# Point mutations in a minibinder against a Knr4/Smi1-like protein

The target was a Knr4/Smi1-like domain-containing protein from Bacillaceae.

Target sequence: MTKNITLIEEILNIKFPTVYVQFVLNIYDLENKKFKFAMDDGGYKSNEVITFLNFEEQSDDYIVNVCKEEEHLQPNHLIPFARTEWEYDFICFYFENGRNQEPKIIYFSFDLYYESLEDSIFHIANSFDEFVHKLDEE

Starting minibinder: MIDLDKLSDEEFLEFKREQHKRAKEYYEKNKDKEGFPGFFSLLFIVLEGENLSKKEISERFHKLRR

This is the structural model for those sequences.
């Protein structure tokens, strides 16, 4: 598991937040668990249910494969790490200030991605540590 | 119903802008109702249209030239 994460970081050319890695490695049966959180960005409120992507190469939710399939995310400095209930929407790390910085946590809305990234991203948290404190297991 | 493959890139972007506008209108009308699922659920359900699949929208989106 730990060796696999380093290879994934190399493939994606990022450094995952330490809290995120610890969270994913420490959750028993992660692939069958759903989490929920509330968000409010600029008065647009939502309650979201999410399923984390994983590090298993044979999984439909393997993070590297999702990044490759959703070709528009990486050029915008977005790395998806969870699915929502809404197809093609993702919870992402946003490396706005470079891969060496702590990424923000954002909601990416595919339906709103038309002219600019700014219309399609909604702020959730300034770090994964902040984000994880918002999560409840469903 | 709308044929996404016949739209120019500019026409397709205008279609998505209209979906965004409609989502905002529906959100403002419904945001205080009990059981309201949230902004992104309305956008997905209401704006996709009954005759368009997300796959078709995704395929047309990926043909955009920027």
């Amino acid at each position: 598991m730990t060796k696999n994460i380093t290879l994934i970081e190399e493939i994606l050319n990022i450094k995952f937040p330490t809290v995120y890695v610890q969270f994913v490695l420490n959750i028993y049966d992660l692939e069958n668990k759903k989490f929920k959180f509330a968000m409010d960005d600029g008065g647009y409120k939502s309650n979201e249910v999410i399923t984390f992507l994983n590090f298993e190469e044979q999984s439909d939710d393997y993070i590297v494969n999702v990044c490759k399939e959703e070709e528009h995310l990486q050029p915008n400095h977005l790395i998806p790490f969870a699915r929502t209930e809404w197809e093609y929407d993702f919870i992402c790390f946003y490396f706005e200030n470079g891969r060496n910085q702590e990424p923000k946590i954002i909601y990416f809305s595919f339906d709103l991605y038309y002219e600019s990234l700014e219309d399609s991203i909604f702020h959730i948290a300034n770090s994964f540590d902040e984000f994880v404190h918002k999560l409840d297991e469903e | 119903m709308i044929d996404l493959d016949k739209l120019s890139d500019e026409e397709f972007l205008e279609f998505k802008r209209e979906q965004h506008k409609r989502a905002k209108e529906y959100y403002e009308k419904n945001k205080d109702k009990e059981g309201f699922p949230g902004f992104f659920s309305l956008l997905f359900i209401v704006l996709e249209g009954e005759n368009l699949s997300k796959k078709e929208i995704s395929e047309r989106f990926h043909k955009l030239r920027r």

All structures and binding effects described here were computed, and experiments would be needed to confirm them.

## 1. R17V and F39Y

The mutant carrying R17V and F39Y was predicted to bind more weakly than the starting design. Binder Arg17 had rested against target Tyr114 and formed a salt bridge with Glu115. Binder Phe39 had nestled among target Tyr44, Leu112 and Phe122, sharing a backbone hydrogen bond with Lys45. The mutant could not be placed reliably, but losing the charge pair to a short, neutral valine was a plausible cause.

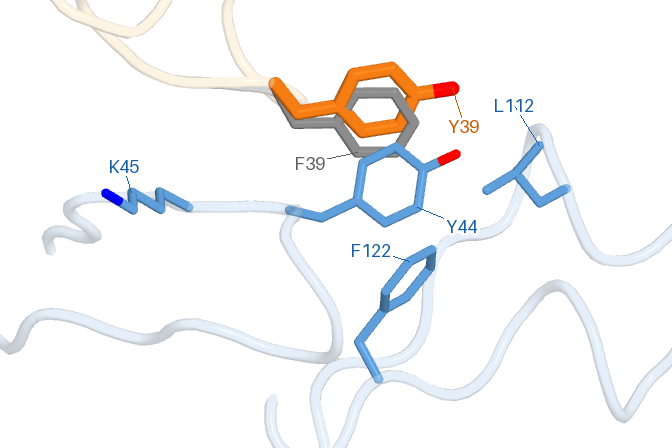
F39Y beside target Tyr44, Lys45, Leu112 and Phe122, with the old side chain gray, the new one orange and the target residues blue. In every panel, a dashed line is a polar contact in that particular model; only those that persist from model to model count as bonds in the text.

## 2. K54R and K55L

With K54R and K55L, predicted affinity was lower, and the starting design remained the running best. In helix 3, binder Lys54 had paired with target Asp111, while its neighbor Lys55 had no lasting partner. Arginine keeps the charge in a bulkier group, and leucine removes a charge. With no dependable model of the complex, neither could be singled out.

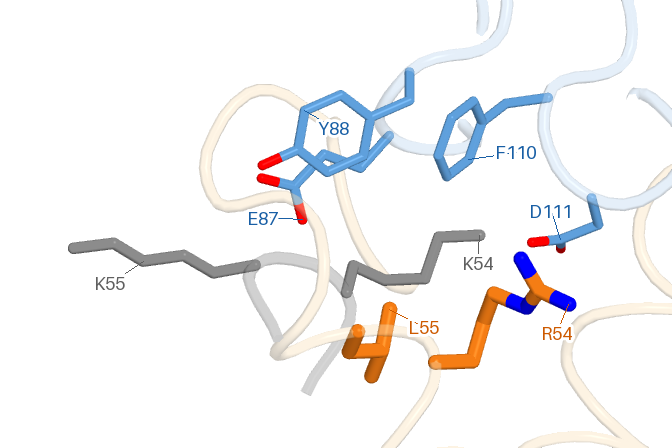
K54R and K55L overlaid on the earlier pose, near target Glu87, Tyr88, Phe110 and Asp111.

## 3. H20N and K55T

Combining H20N with K55T gave a far better predicted binder, which became the running best. In helix 1, binder His20 had touched target Leu112 and Tyr114, hydrogen bonding to the latter. The smaller Asn20 stayed against Leu112 and bonded to the backbone of target Asp111. Target Tyr114 gained a hydrogen bond from binder Arg17 and lost its packing with binder Lys16. Binder Thr55 only grazed target Glu87. The rearranged hydrogen bonds may explain the gain, although neither mutation was tested alone.

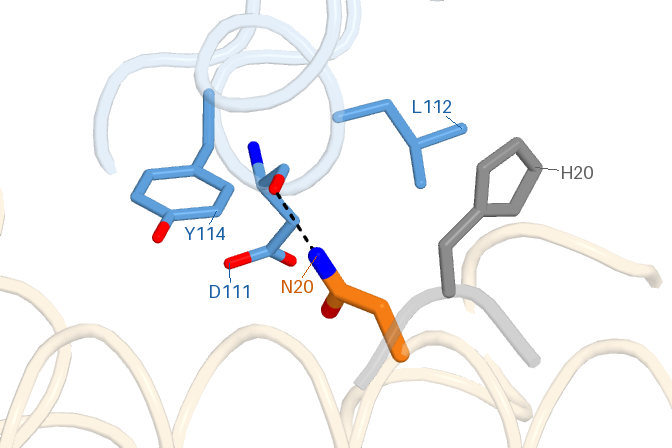
H20N with target Asp111, Leu112 and Tyr114.

## 4. G38L and R65K

The G38L and R65K mutant was far inferior to the running best by the score. Binder Gly38, in a loop, had skimmed target Lys45 and Ser46, and binder Arg65 had lain against target Phe110. No trustworthy binding mode emerged. Leucine may have crowded or stiffened the loop, and lysine lacks the flat guanidinium group that suits an aromatic neighbor.

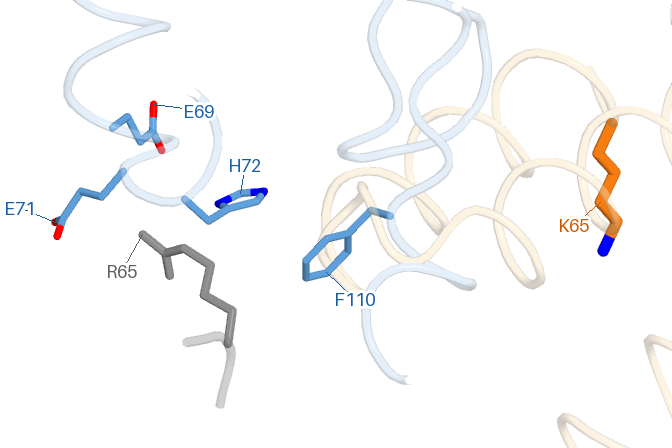
R65K overlaid on the earlier pose, near target Glu69, Glu71, His72 and Phe110.

## 5. L13Y and G38Q

Predicted affinity was much lower with L13Y and G38Q. Binder Leu13 had contacted target Tyr114, but where the larger tyrosine would sit was uncertain, as was the whole complex. Both a polar and a nonpolar replacement for binder Gly38 had now accompanied large losses, suggesting a need for glycine's small size or backbone freedom, though each came with another mutation.

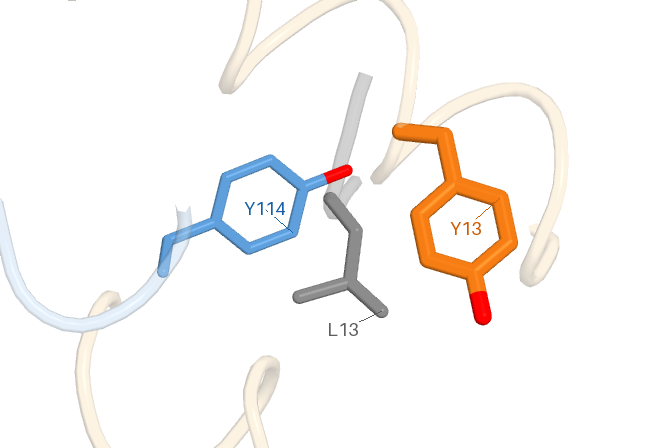
L13Y overlaid on the earlier pose, beside target Tyr114.

## 6. L13S and F39L

L13S together with F39L produced a much poorer predicted binder, whose position on the target was unresolved. Both mutations reduced nonpolar surface. Serine offered little to replace binder Leu13 against target Tyr114, and leucine probably could not match the ring of binder Phe39 among target Tyr44, Leu112 and Phe122.

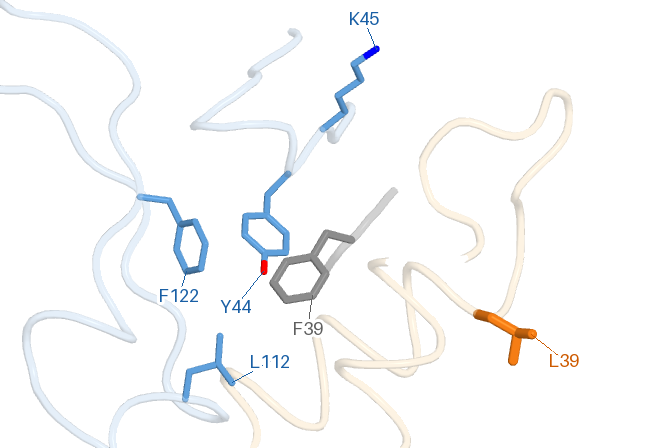
F39L overlaid on the earlier pose, with target Tyr44, Lys45, Leu112 and Phe122.

## 7. F39V and L43F

The mutant with F39V and L43F was predicted to bind far more weakly. In effect, an aromatic ring moved one turn along helix 2, to where binder Leu43 had met target Asp111 and Leu112. No reliable structure was obtained, but valine may have left a gap beside target Tyr44 and Phe122 while the new phenylalanine overfilled its site.

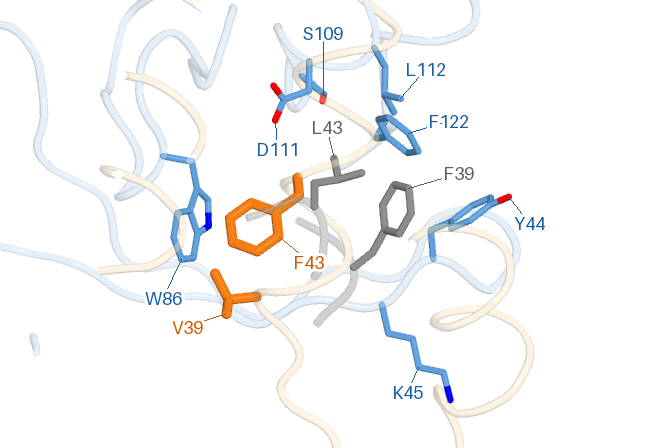
F39V and L43F overlaid on the earlier pose, with target Tyr44, Lys45, Trp86, Ser109, Asp111, Leu112 and Phe122.

## 8. Y27M and F61V

Y27M and F61V left the design far inferior by the score, with no well-defined complex. Binder Tyr27 had leaned on target Tyr44 and hydrogen bonded to the backbone of Gly43 and Lys45, a role methionine is ill equipped to fill. Binder Phe61 had spanned target Phe110, Asp111 and Tyr114, probably too broad a surface for valine.

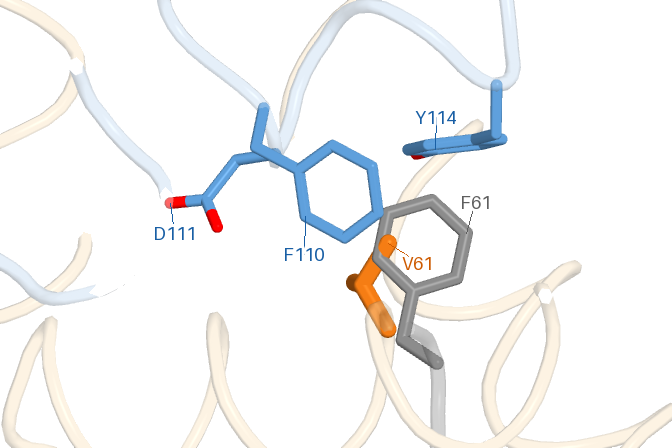
F61V with target Phe110, Asp111 and Tyr114.

## 9. F39M and F61E

Pairing F39M with F61E gave much lower predicted affinity, and the new contacts could not be established. Flexible methionine replaced the rigid binder ring beside target Tyr44 and Phe122. At binder position 61, glutamate would have brought a negative charge against target Phe110 and Asp111, risking both costly desolvation and repulsion.

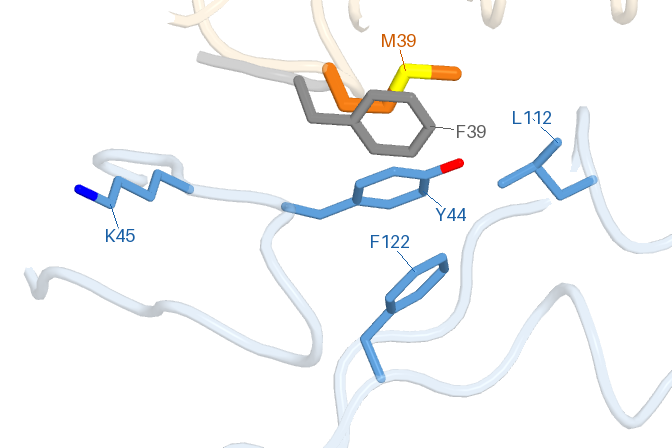
F39M with target Tyr44, Lys45, Leu112 and Phe122.

## 10. A23G and F39Y

The A23G and F39Y mutant was predicted to bind more tightly and became the running best. Binder Tyr39 preserved the packing with target Tyr44, Leu112 and Phe122 and the backbone bond to Lys45. Binder position 23 had no persistent contact before or after.

Elsewhere in helix 1, binder Lys16 gained a hydrogen bond to the backbone of target Asp111 and returned to Tyr114. Binder Arg17 now bonded to that tyrosine through its own backbone, and binder Leu13 lost contact with it. Glycine may have let the helix settle differently, though the credit could not be divided. F39Y was at least tolerated here, pointing toward R17V as the liability in mutant 1.

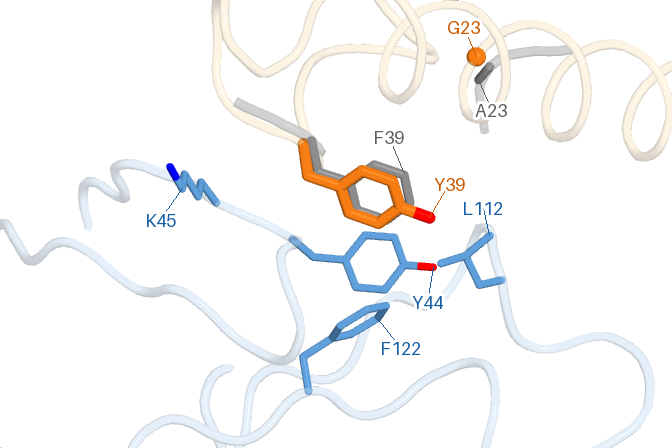
F39Y and A23G, with target Tyr44, Lys45, Leu112 and Phe122.

## 11. E28Y and F40V

E28Y with F40V made a much poorer predicted binder than the new running best. Binder Glu28 had no regular target partner, whereas binder Phe40 had been surrounded by target Met39, Ser46, Tyr107, Ser109 and Phe122. The mutant's placement was unreliable, but underfilling this pocket with valine seemed the likelier cause.

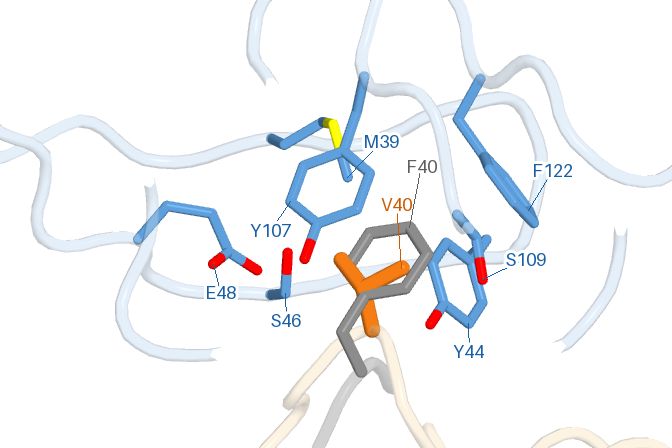
F40V among target Met39, Tyr44, Ser46, Glu48, Tyr107, Ser109 and Phe122.

## 12. Y27L and F44T

After Y27L and F44T, predicted affinity was far lower, and no convincing complex was found. Like methionine, leucine at binder position 27 had no hydroxyl to offer the backbone of target Gly43 and Lys45. Small, polar threonine probably also gave up the aromatic contact between binder Phe44 and target Trp86.

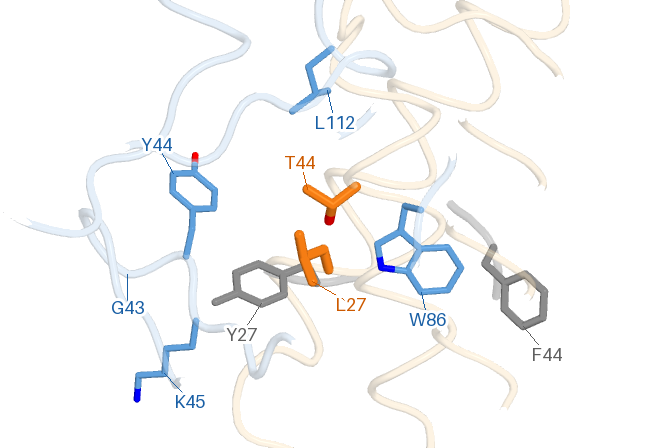
Y27L and F44T overlaid on the earlier pose, with target Gly43, Tyr44, Lys45, Trp86 and Leu112.

## 13. Y39W and K54Y

The mutant bearing Y39W and K54Y was far inferior by the score and could not be positioned with certainty. In the running best, binder Lys54 touched target Trp86 and formed salt bridges with Glu87 and Asp111, which neutral tyrosine could not do. Tryptophan kept binder position 39 aromatic but may have been too large for the space beside target Tyr44 and Phe122.

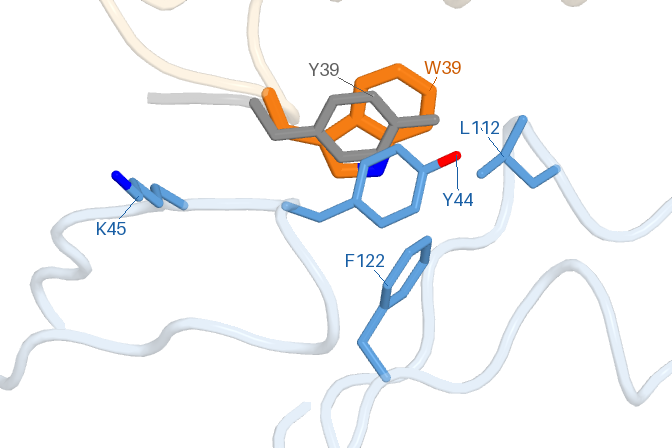
Y39W with target Tyr44, Lys45, Leu112 and Phe122.

## 14. N20Y and F40Y

With N20Y and F40Y, the design was predicted to bind much more weakly, and in a different pose. Binder Asn20 had bonded to the backbone of target Asp111, whereas its replacement lay against target Glu70, Tyr88 and Phe110, hydrogen bonding to Glu70. Binder Tyr40 left the pocket that phenylalanine had occupied and made a backbone hydrogen bond to target Tyr113. One or both enlarged side chains may have been incompatible with the original fit.

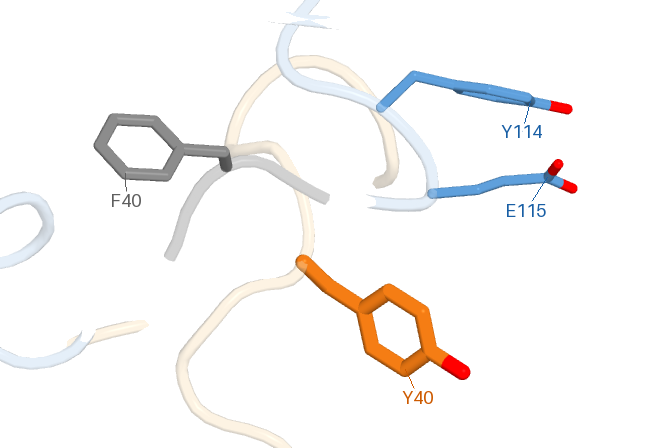
F40Y with the old binder overlaid on the new pose, beside target Tyr114 and Glu115.

## 15. Y39E and F40Y

Y39E and F40Y yielded a far poorer predicted binder with no settled orientation. Glutamate would have put a charge where binder Tyr39 had met target Tyr44, Leu112 and Phe122. F40Y had again accompanied a large loss, so the pocket lined by target Met39 and Tyr107 may not accommodate an added hydroxyl, although that mutation was not isolated.

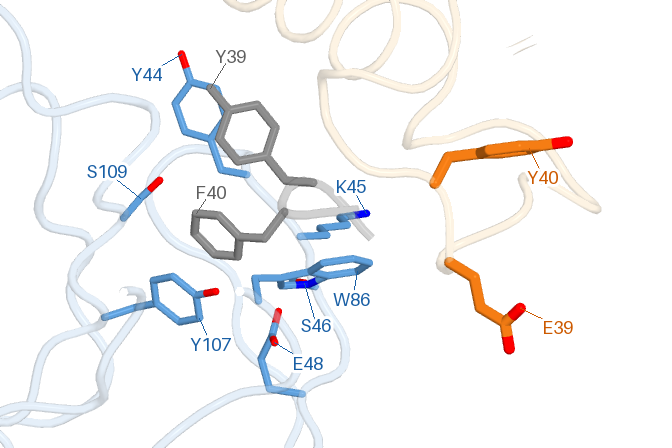
F40Y and Y39E overlaid on the earlier pose, with target Tyr44, Lys45, Ser46, Glu48, Trp86, Tyr107 and Ser109.

## 16. K24H and F61Y

Predicted affinity fell sharply with K24H and F61Y. Binder Lys24 had only brushed target Leu112, while binder Phe61 had covered target Phe110, Asp111 and Tyr114. A hydroxyl on that ring may have lacked room or a partner, but without a credible structure the size of the loss remained unexplained.

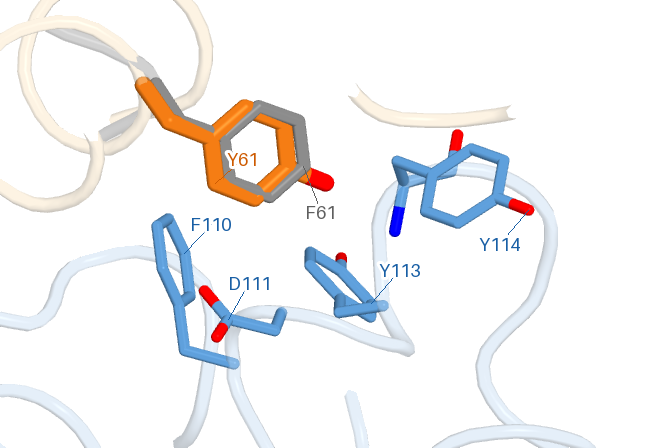
F61Y with target Phe110, Asp111, Tyr113 and Tyr114.

## 17. E59R and R66Q

The E59R and R66Q mutant was much inferior by the score, and its binding geometry was undetermined. Binder Glu59 had rested on target Tyr88. The binder's terminal Arg66 had hydrogen bonded to the backbone of target Glu69 and paired with Glu71. Glutamine can donate hydrogen bonds but cannot form that salt bridge, which may have contributed.

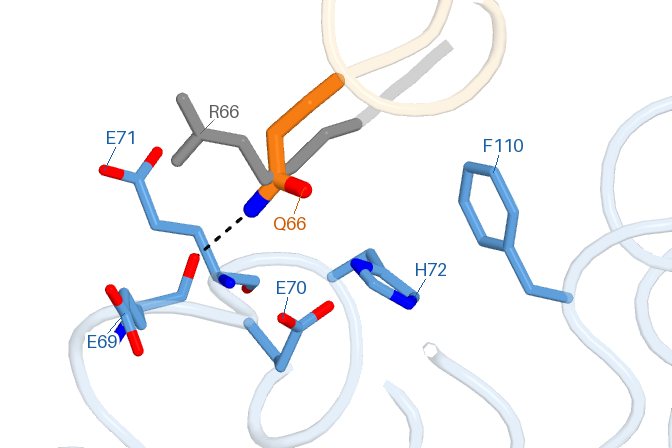
R66Q with target Glu69, Glu70, Glu71, His72 and Phe110.

## 18. I57V and H62Y

With I57V and H62Y, predicted affinity was higher, and both mutations were carried into the running best. Binder position 57 stayed without a stable target contact. Binder Tyr62, like the histidine before it, hydrogen bonded to target Glu70 and lay against Glu70, Tyr88 and Phe110. Binder Ser58 gained a hydrogen bond to target Asp111, while binder Asn20 switched from that residue's backbone to target Tyr114. The larger ring may have fitted its aromatic neighbors better, though valine could also have adjusted helix 3.

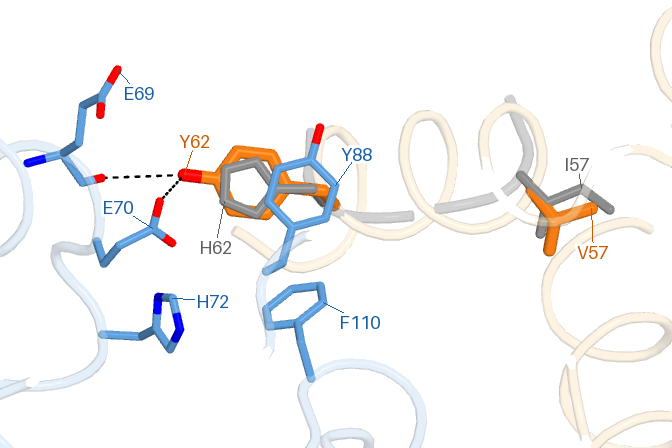
H62Y and I57V, with target Glu69, Glu70, His72, Tyr88 and Phe110.

## 19. R65L and R66Y

The mutant with R65L and R66Y was predicted to bind far more weakly. Binder Leu65 still touched target Phe110 and Tyr113 but lost arginine's hydrogen bonds to the backbone of Tyr113 and Tyr114. Binder Tyr66 hydrogen bonded to target Glu71 and His72, giving up the Glu71 salt bridge. Binder Lys16 and Arg17 also lost bonds to target Tyr114, and binder Glu59 approached the like charge of target Glu87. Removing two arginines from beside this acidic surface apparently cost more than the new contacts returned.

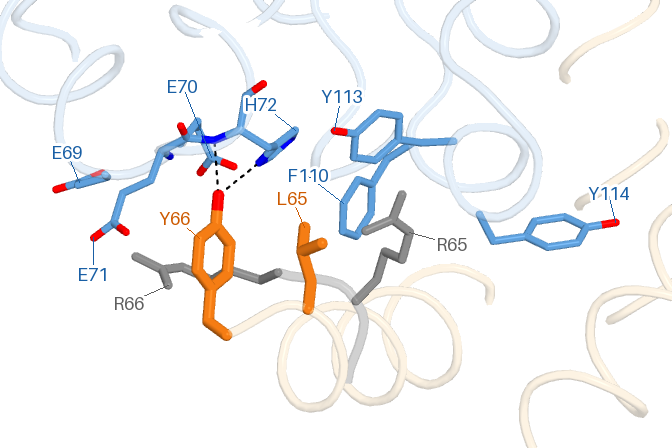
R65L and R66Y with target Glu69, Glu70, Glu71, His72, Phe110, Tyr113 and Tyr114.

## What the target wants from a binder

The best design overall was mutant 18, which carried H20N, A23G, F39Y, K55T, I57V and H62Y. It was predicted to bind far more tightly than the starting design, with a confidently modelled interface.

Final sequence: MIDLDKLSDEEFLEFKREQNKRGKEYYEKNKDKEGFPGYFSLLFIVLEGENLSKTEVSERFYKLRR

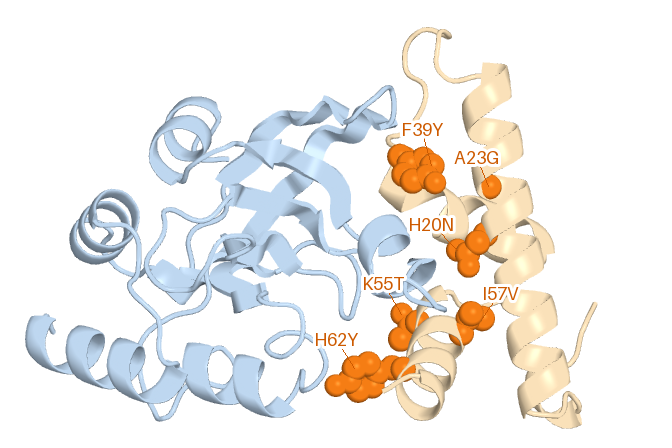
The final complex, with the target pale blue, the binder pale orange and the side chains that differ from the start as orange spheres.

The predictions favored an aromatic core on the binder: Phe40 in the pocket around target Met39 and Tyr107, tyrosine or phenylalanine at position 39 against target Tyr44 and Phe122, Phe44 on target Trp86, and Phe61 and Tyr62 around target Phe110. Binder Tyr27 combined ring packing with hydrogen bonds to the target backbone, and a compact, polar asparagine suited binder position 20.

Around that core they favored positive charges facing the target's acids: binder Lys16 with target Asp111, binder Arg17 with target Glu115, binder Lys54 with target Glu87 and Asp111, and binder Arg66 with target Glu71. Binder Arg65 added hydrogen bonds to the target backbone.

Because mutations came in pairs, rules for single positions remain inferences. Within that limit, the predictions argued against replacing the binder's central rings with aliphatic or polar side chains, adding a hydroxyl to Phe40 or Phe61, putting tryptophan at position 39, giving Gly38 a bulky side chain, or neutralizing the salt-bridging lysines and arginines.